# Nanobody side chains against a Triparma rhodanese domain

The binder covered a largely nonpolar patch on a rhodanese domain-containing protein from Triparma, where a helical stretch and its adjoining loops lay beside exposed strand residues. It also reached the target's C-terminal tail. All complexes here were modelled, and every binding outcome was a prediction rather than a measurement.

Target sequence: MSFQCPPNDAQQLLSSPGHVYLDVRTSSEFEAYHVPGSFNIPCFETGGGYGLEPVEEFVENVRETFGDPDMAPTFIVGCKIGQRSLAGMGRLRDVGYNAVNLDGGIDTWAAMGLPIEYVEAEGGNADDLFL

Starting nanobody (VHH): EVQLVESGGGQVETGGSLRLSCQASGSTSRINLMAWFRQRPGKEREFVATIWNNIDVTTYGSSVKGRFTISRDNAKSTVYLQMNSLKPEDTAVYYCYAKMRGSESWGQGTQVTVSS

The predicted pose of the binder on its target:
């Protein structure tokens, strides 16, 4: 059983109940463009302009947004080319989340013609449950 | 702070239906997700269903999937649990739950009793 998921399989899974695209790229990368309907929780971030460093709180941030593993959706974990998200997937699976890696990342997703959202959202957030 | 009030519990025969409601008040704009848990007699509290802020996604515990549906009415700040095809093992106190960043709230619970 592979924990790698090609983009066409990922698109099919994402149309099913209980699956979420989890974009683990930096906030800046996500804000420029992303897979429609995805959530951004970075597993690596810039550390003063010299490259990316692991976000120690990554699993905590996922838990704060999606709850404990037994109540959470299954994650399709994606980054630019599939390497950062493989590490992020591993960290999530280690604590019990269901997660698979998007093989080739958003670059392969885009190259296959799958949807991309280029968003400059003023005020930024999707609706709360009780706005 | 968020307060949660459940309603809709009661007694029903096997095969029947009930709809639970959970009305949230207070700082409700900060809620990331809402869920239902239940505590069956002699058992630990267990997960039933979750609904998230900002996505059209729900999840269910394996014992209720296909029979229960979680939904929301944002205008009323209310989350529902439609329970169909009820069984005696669904007898429990049902608790509403809300998670905000860094905190959580629980309702007082509502009793559901499914008779044979």
């Amino acid at each position: 059983m592979s924990f790698q998921c090609p983009p066409n399989d990922a698109q099919q899974l994402l149309s099913s109940p209980g699956h979420v695209y989890l974009d683990v790229r930096t906030s800046s990368e996500f804000e420029a463009y992303h897979v429609p309907g995805s959530f951004n929780i970075p597993c690596f971030e810039t550390g003063g302009g010299y490259g990316l460093e692991p976000v120690e709180e990554f699993v905590e941030n996922v838990r704060e947004t999606f709850g404990d593993p037994d109540m959470a959706p299954t994650f399709i974990v994606g980054c630019k080319i599939g390497q950062r998200s493989l590490a992020g997937m591993g960290r999530l699976r280690d604590v019990g989340y269901n997660a698979v890696n998007l093989d080739g990342g958003i670059d392969t997703w885009a190259a296959m013609g799958l949807p991309i959202e280029y968003v400059e959202a003023e005020g930024g957030n999707a609706d709360d449950l009780f706005l | 702070e968020v307060q949660l009030v459940e309603s809709g519990g009661g007694q029903v025969e096997t095969g029947g239906s009930l709809r639970l409601s959970c009305q949230a008040s207070g700082s409700t704009s900060r809620i990331n997700l809402m869920a239902w848990f239940r505590q069956r007699p002699g058992k630990e509290r267990e997960f039933v269903a979750t609904i998230w802020n900002n996505i059209d996604v729900t999840t269910y515990g394996s014992s209720v999937k296909g029979r229960f549906t979680i939904s929301r009415d944002n205008a009323k700040s209310t989350v529902y649990l439609q329970m169909n095809s009820l069984k005696p093992e669904d007898t429990a106190v049902y608790y509403c739950y809300a998670k905000m960043r860094g905190s959580e709230s629980w309702g007082q619970g509502t009793q559901v009793t499914v008779s044979s």

Numbering runs sequentially along each chain, without antibody-specific conventions. At the start, the binder's CDR2 lay across target F66, M71 and P73 and reached G18, V20 and F39. Its CDR3 met target E64, while parts of CDR1, CDR2 and the framework touched the tail from A126 to F130. Each variant was built on, and compared with, the best design so far, called the template.

## 1. N54I

The binder was changed by N54I in CDR2, with no net effect on predicted binding. N54 had packed against target A126 and hydrogen-bonded to the backbone of D127 and D128. Isoleucine gave up these tail contacts and rested on target F39, while binder M34 and N53 each lost a tail contact too. The gain and losses apparently cancelled, and the template was kept.

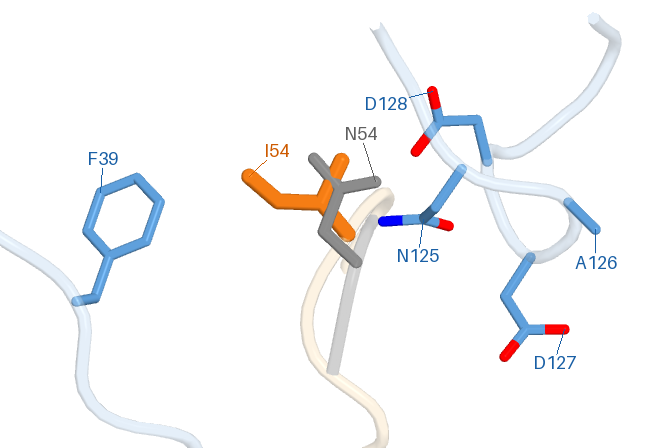
N54I near target F39 and N125 to D128, with the old side chain gray, the new one orange and target residues blue. Each close-up shows one of several predicted models, with close polar atoms joined by dashes; some don't hold up in repeat predictions, and the text doesn't count them.

## 2. S29R and T59L

Following S29R in CDR1 and T59L in CDR2, the binder was predicted to bind far more weakly, and no reliable complex emerged. S29 had only grazed target D128, but T59 had hydrogen-bonded to the backbone of target M71 and packed against P73. Leucine lacks a hydroxyl for that bond, a plausible cause, although the arginine could also have contributed. Both were discarded.

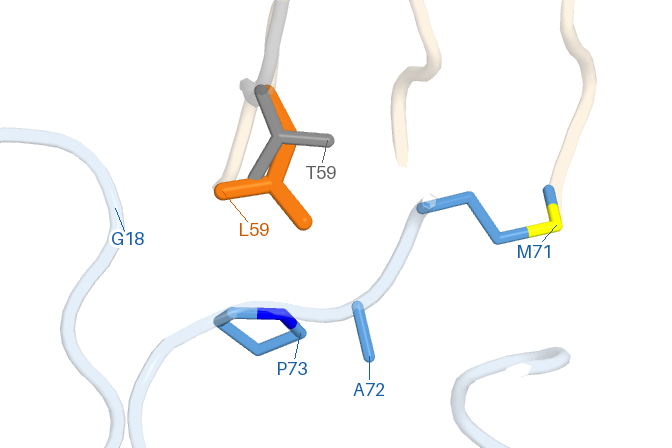
T59L laid onto the earlier design's pose, near target G18, M71, A72 and P73.

## 3. W52Y

With W52Y in CDR2, the template was outperformed in predicted binding. Tryptophan had hydrogen-bonded to the backbone of target T65 and covered F66, M71, A72 and P73. Tyrosine kept the packing on F66 and P73 and bonded to the backbone of both F66 and M71. Its hydroxyl, able to donate and accept, probably suited this exposed backbone better. Although binder M34 and N53 lost tail contacts, the variant became the template.

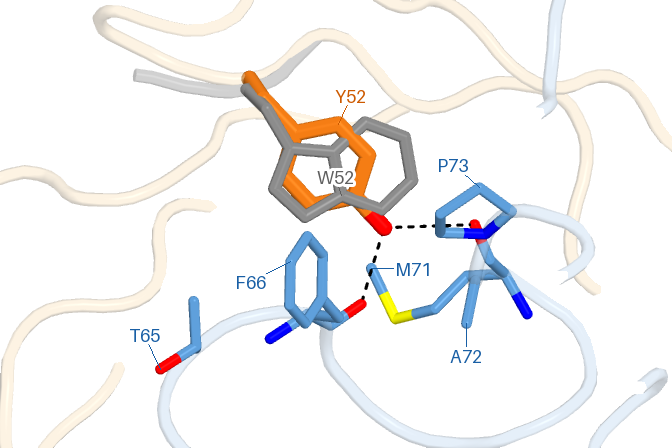
W52Y beside target T65, F66, M71, A72 and P73.

## 4. N54I with Y52 present

Introducing N54I into this template increased its predicted affinity. N54 now had no lasting target contact, whereas isoleucine packed against target F39 and T65, with binder I55 giving up its own contact to F39. Unlike in variant 1, there were no tail bonds at position 54 to sacrifice, which may explain why a nonpolar side chain paid off. I54 was carried forward.

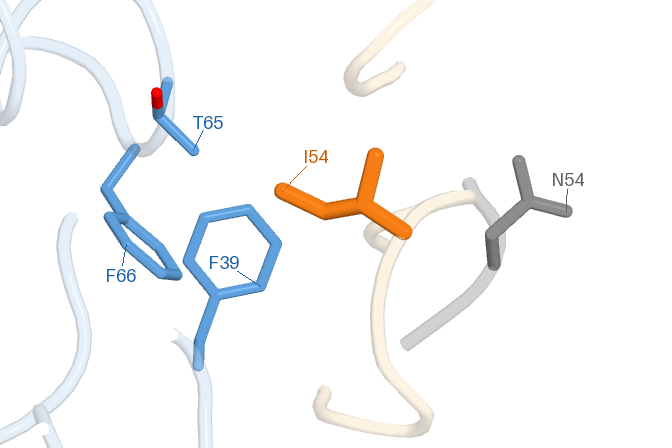
N54I beside target F39, T65 and F66.

## 5. L33K and V57F

When L33K in CDR1 and V57F in CDR2 were combined, the target was predicted to be held far more weakly, with no dependable binding pose. L33 had rested on target F66 and M71, and V57 on G18 and V20. Lysine may have placed a charge against nonpolar surface, or phenylalanine may have been too bulky. The two effects could not be separated, and neither mutation was kept.

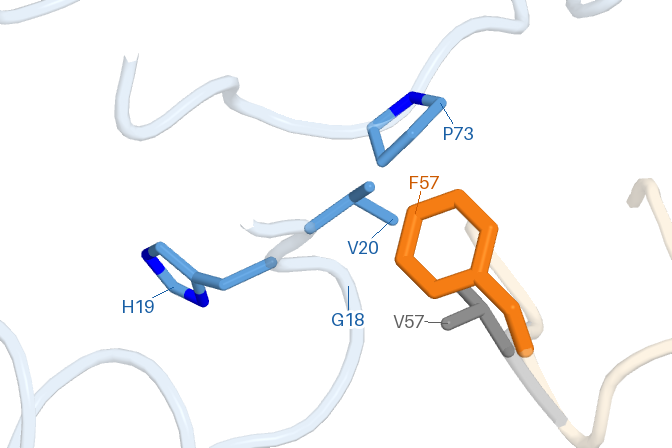
V57F laid onto the earlier design's pose, near target G18, H19, V20 and P73.

## 6. I55T and G102S

Once the binder acquired I55T in CDR2 and G102S in CDR3, the modelled complex was less stable. I55 had packed against target V20, a contact the smaller, more polar threonine did not sustain. Serine preserved glycine's backbone hydrogen bond to target E64. Lost packing at position 55 was therefore the likelier cause, though it was not tested alone. The template stayed.

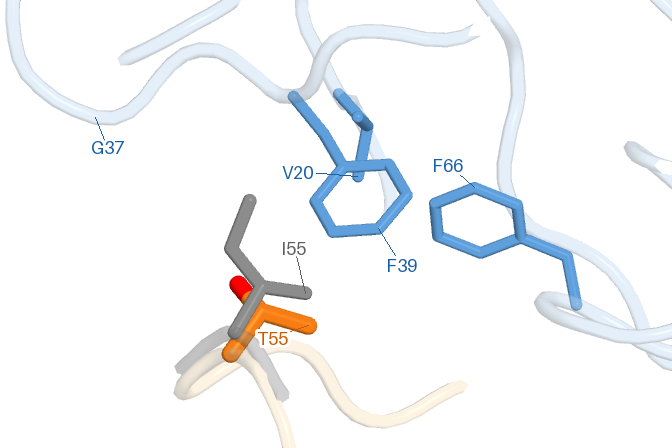
I55T near target V20, G37, F39 and F66.

## 7. L33K and I54L

The binder was changed by L33K and I54L, and predicted binding was severely impaired, leaving no credible pose. L33 had contacted target F66 and M71, and I54 had contacted F39 and T65. Lysine at 33 was shared with variant 5, strengthening the suspicion that charge suited this nonpolar spot poorly. Leucine's different branching might also have spoiled the fit at 54. Both were dropped.

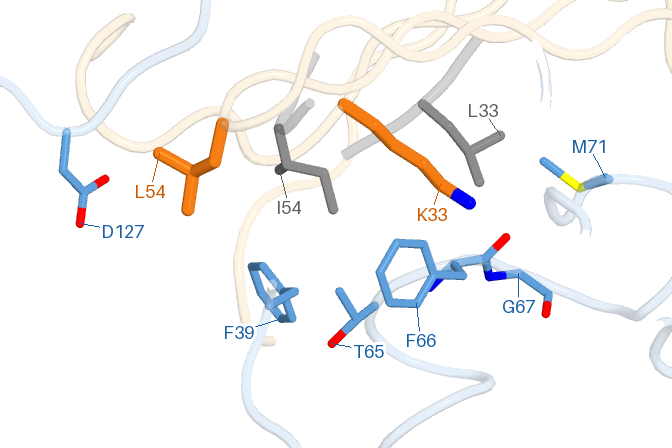
L33K and I54L near target F39, T65, F66, G67, M71 and D127.

## 8. K99L

Following K99L in CDR3, the binder was expected to bind far more weakly, and its placement became uncertain. K99 had packed against target E64 and formed a salt bridge with it. Leucine could not pair with that charge, and on this template it apparently found nothing to compensate. Lysine was retained.

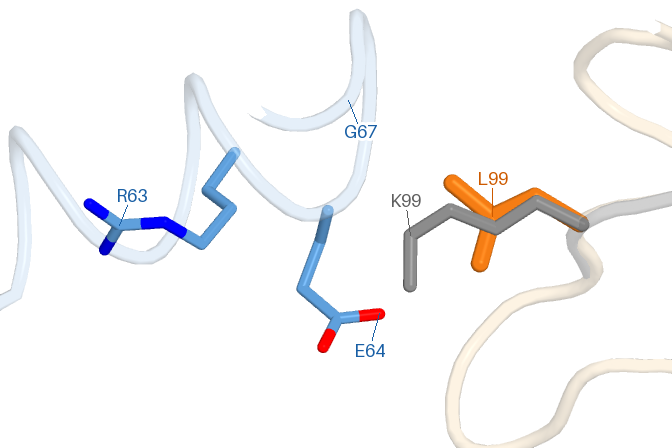
K99L laid onto the earlier design's pose, near target R63, E64 and G67.

## 9. T50F

Against T50F in CDR2, the template remained by far the better predicted binder. T50 had both packed against target M71 and hydrogen-bonded to its backbone, while the variant had no trustworthy pose. Phenylalanine removed the hydroxyl and added a large ring, probably a poor exchange so close to the target's main chain.

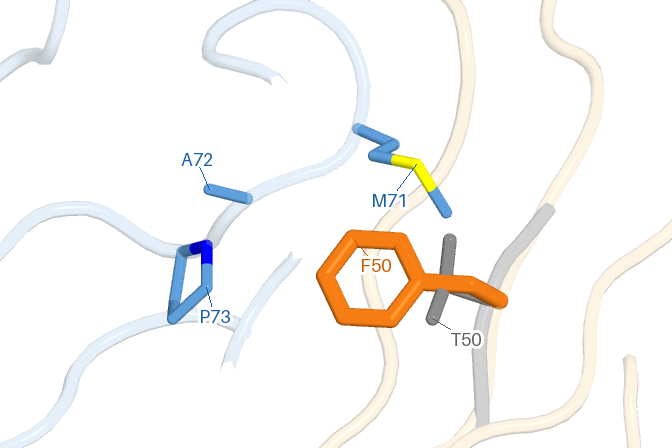
T50F laid onto the earlier design's pose, near target M71, A72 and P73.

## 10. L33A and N53T

Introducing L33A in CDR1 and N53T in CDR2 increased predicted affinity. Leucine had packed against target F66 and M71, whereas alanine only brushed M71. Neither asparagine nor threonine at 53 held a steady contact, so the contacts did not explain the gain. A smaller residue at 33 may have eased crowding, or threonine may have favored the loop's shape. Both entered the template, with the credit unresolved.

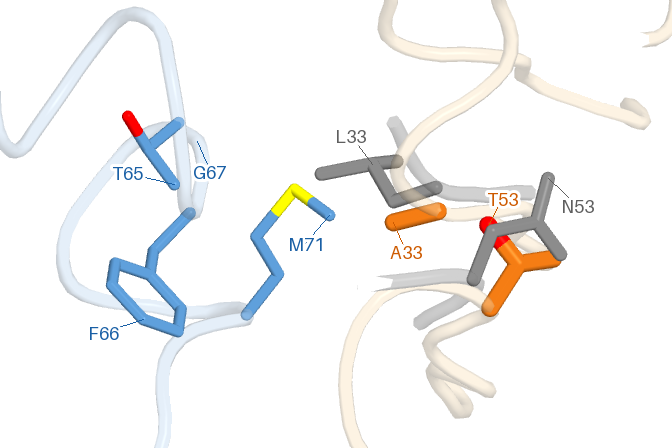
L33A and N53T near target T65, F66, G67 and M71.

## 11. Y52G

With Y52G, the target was predicted to be held far more weakly, and no convincing complex formed. Glycine removed the ring that packed against target F66 and P73 and the hydroxyl available to the backbone of F66 and M71. It probably also loosened CDR2. Together with variant 3, this suggested that position 52 was an aromatic anchor, and tyrosine stayed.

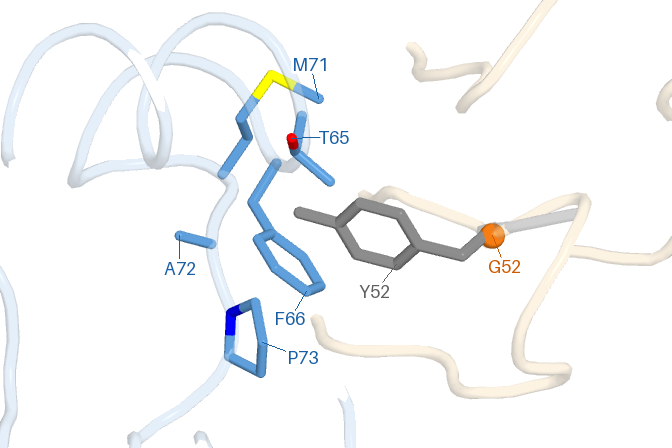
Y52G laid onto the earlier design's pose, near target T65, F66, M71, A72 and P73.

## 12. R101K

After the binder acquired R101K in CDR3, the modelled complex was about as stable as before. Both side chains made only glancing contact with target E64, and binder I54 gained a contact with target F66. Preserving the positive charge at a loosely engaged position seemed to matter little, so the template kept arginine.

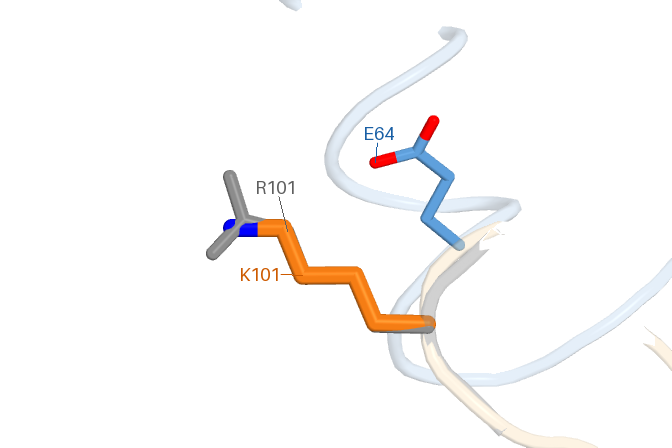
R101K near target E64, with the old binder laid onto the new pose.

## 13. I55L and T58P

The binder was changed by I55L and T58P, both in CDR2, and predicted binding suffered greatly, with no reliable pose. I55 had packed against target V20, while T58 had scarcely reached G18. Proline restricts the backbone and lacks an amide hydrogen, so it may have distorted the segment carrying binder V57 and T59. A poor leucine fit could not be excluded, and both were rejected.

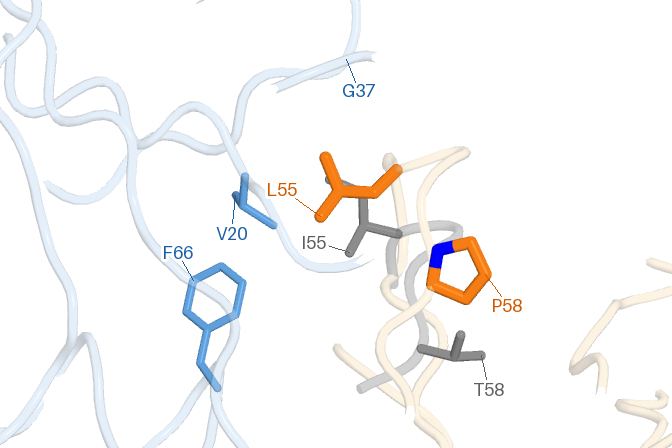
I55L and T58P near target V20, G37 and F66.

## 14. T50I and I54T

Following T50I and I54T, the binder was predicted to bind far more weakly and could not be placed with confidence. Isoleucine at 50, like phenylalanine earlier, lacked the hydroxyl for bonding to the backbone of target M71. Threonine at 54 offered less nonpolar surface to target F39 and T65. Either loss could have been responsible, and the template was unchanged.

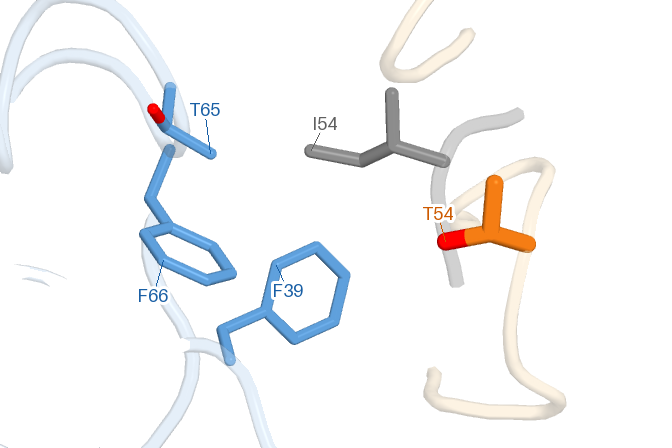
I54T near target F39, T65 and F66.

## 15. K99L with A33 and T53 present

With K99L on this template, the variant was the better predicted binder. The salt bridge from K99 to target E64 disappeared, as did the backbone hydrogen bond from binder G102, but leucine packed against target F66 and G67. Only A33 and T53 distinguished this design from variant 8. Shrinking residue 33, which had occupied the surface of F66, may have opened room for L99. The mutation was kept.

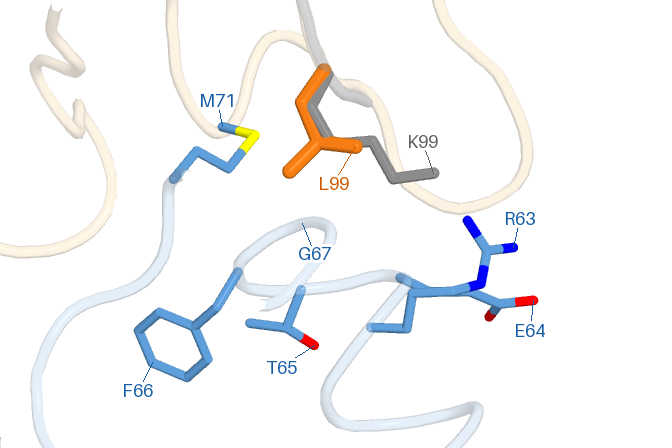
K99L beside target R63, E64, T65, F66, G67 and M71.

## The resulting design

The best design overall carried L33A, W52Y, N53T, N54I and K99L. Its predicted binding was far better than that of the start, and its interface was modelled with confidence.

Final sequence: EVQLVESGGGQVETGGSLRLSCQASGSTSRINAMAWFRQRPGKEREFVATIYTIIDVTTYGSSVKGRFTISRDNAKSTVYLQMNSLKPEDTAVYYCYALMRGSESWGQGTQVTVSS

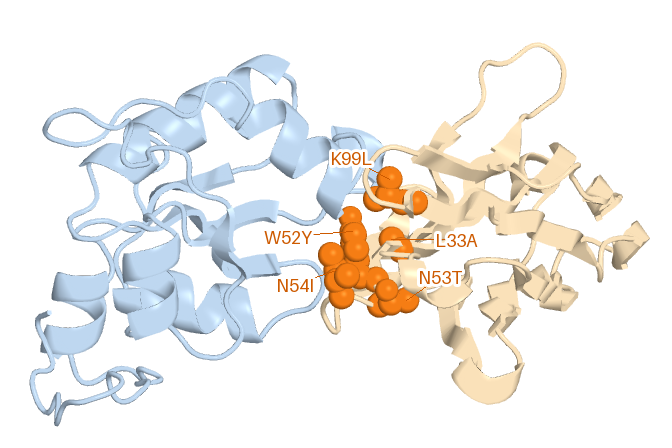
The whole final complex, with the target pale blue, the binder pale orange and side chains differing from the start as orange spheres.

## What the target asks of a binder

The predictions favored a grip centered on target F66, M71 and P73, with the tail contacts proving dispensable. Binder Y52 supplied an aromatic ring and hydrogen bonding, while T50 and T59 offered small hydroxyl-bearing side chains to the backbone of target M71. Binder F47 and Y97 also packed against that methionine.

Around this center, the models favored branched nonpolar binder residues: I54 on target F39 and T65, I55 on V20, and V57 on G18 and V20. Binder L99 suited target F66 and G67, but only with A33 and T53 present. Target E64 still had polar partners, a backbone hydrogen bond from binder N32 and a salt bridge from R101.

The predictions argued against glycine at binder position 52 and phenylalanine at 50. From paired mutations, they also cautioned less firmly against lysine at 33, proline at 58, threonine at 54 or 55, and losing the hydroxyl at 59. Above all, they favored judging each side chain together with its neighbors, since both N54I and K99L changed outcome when the template changed.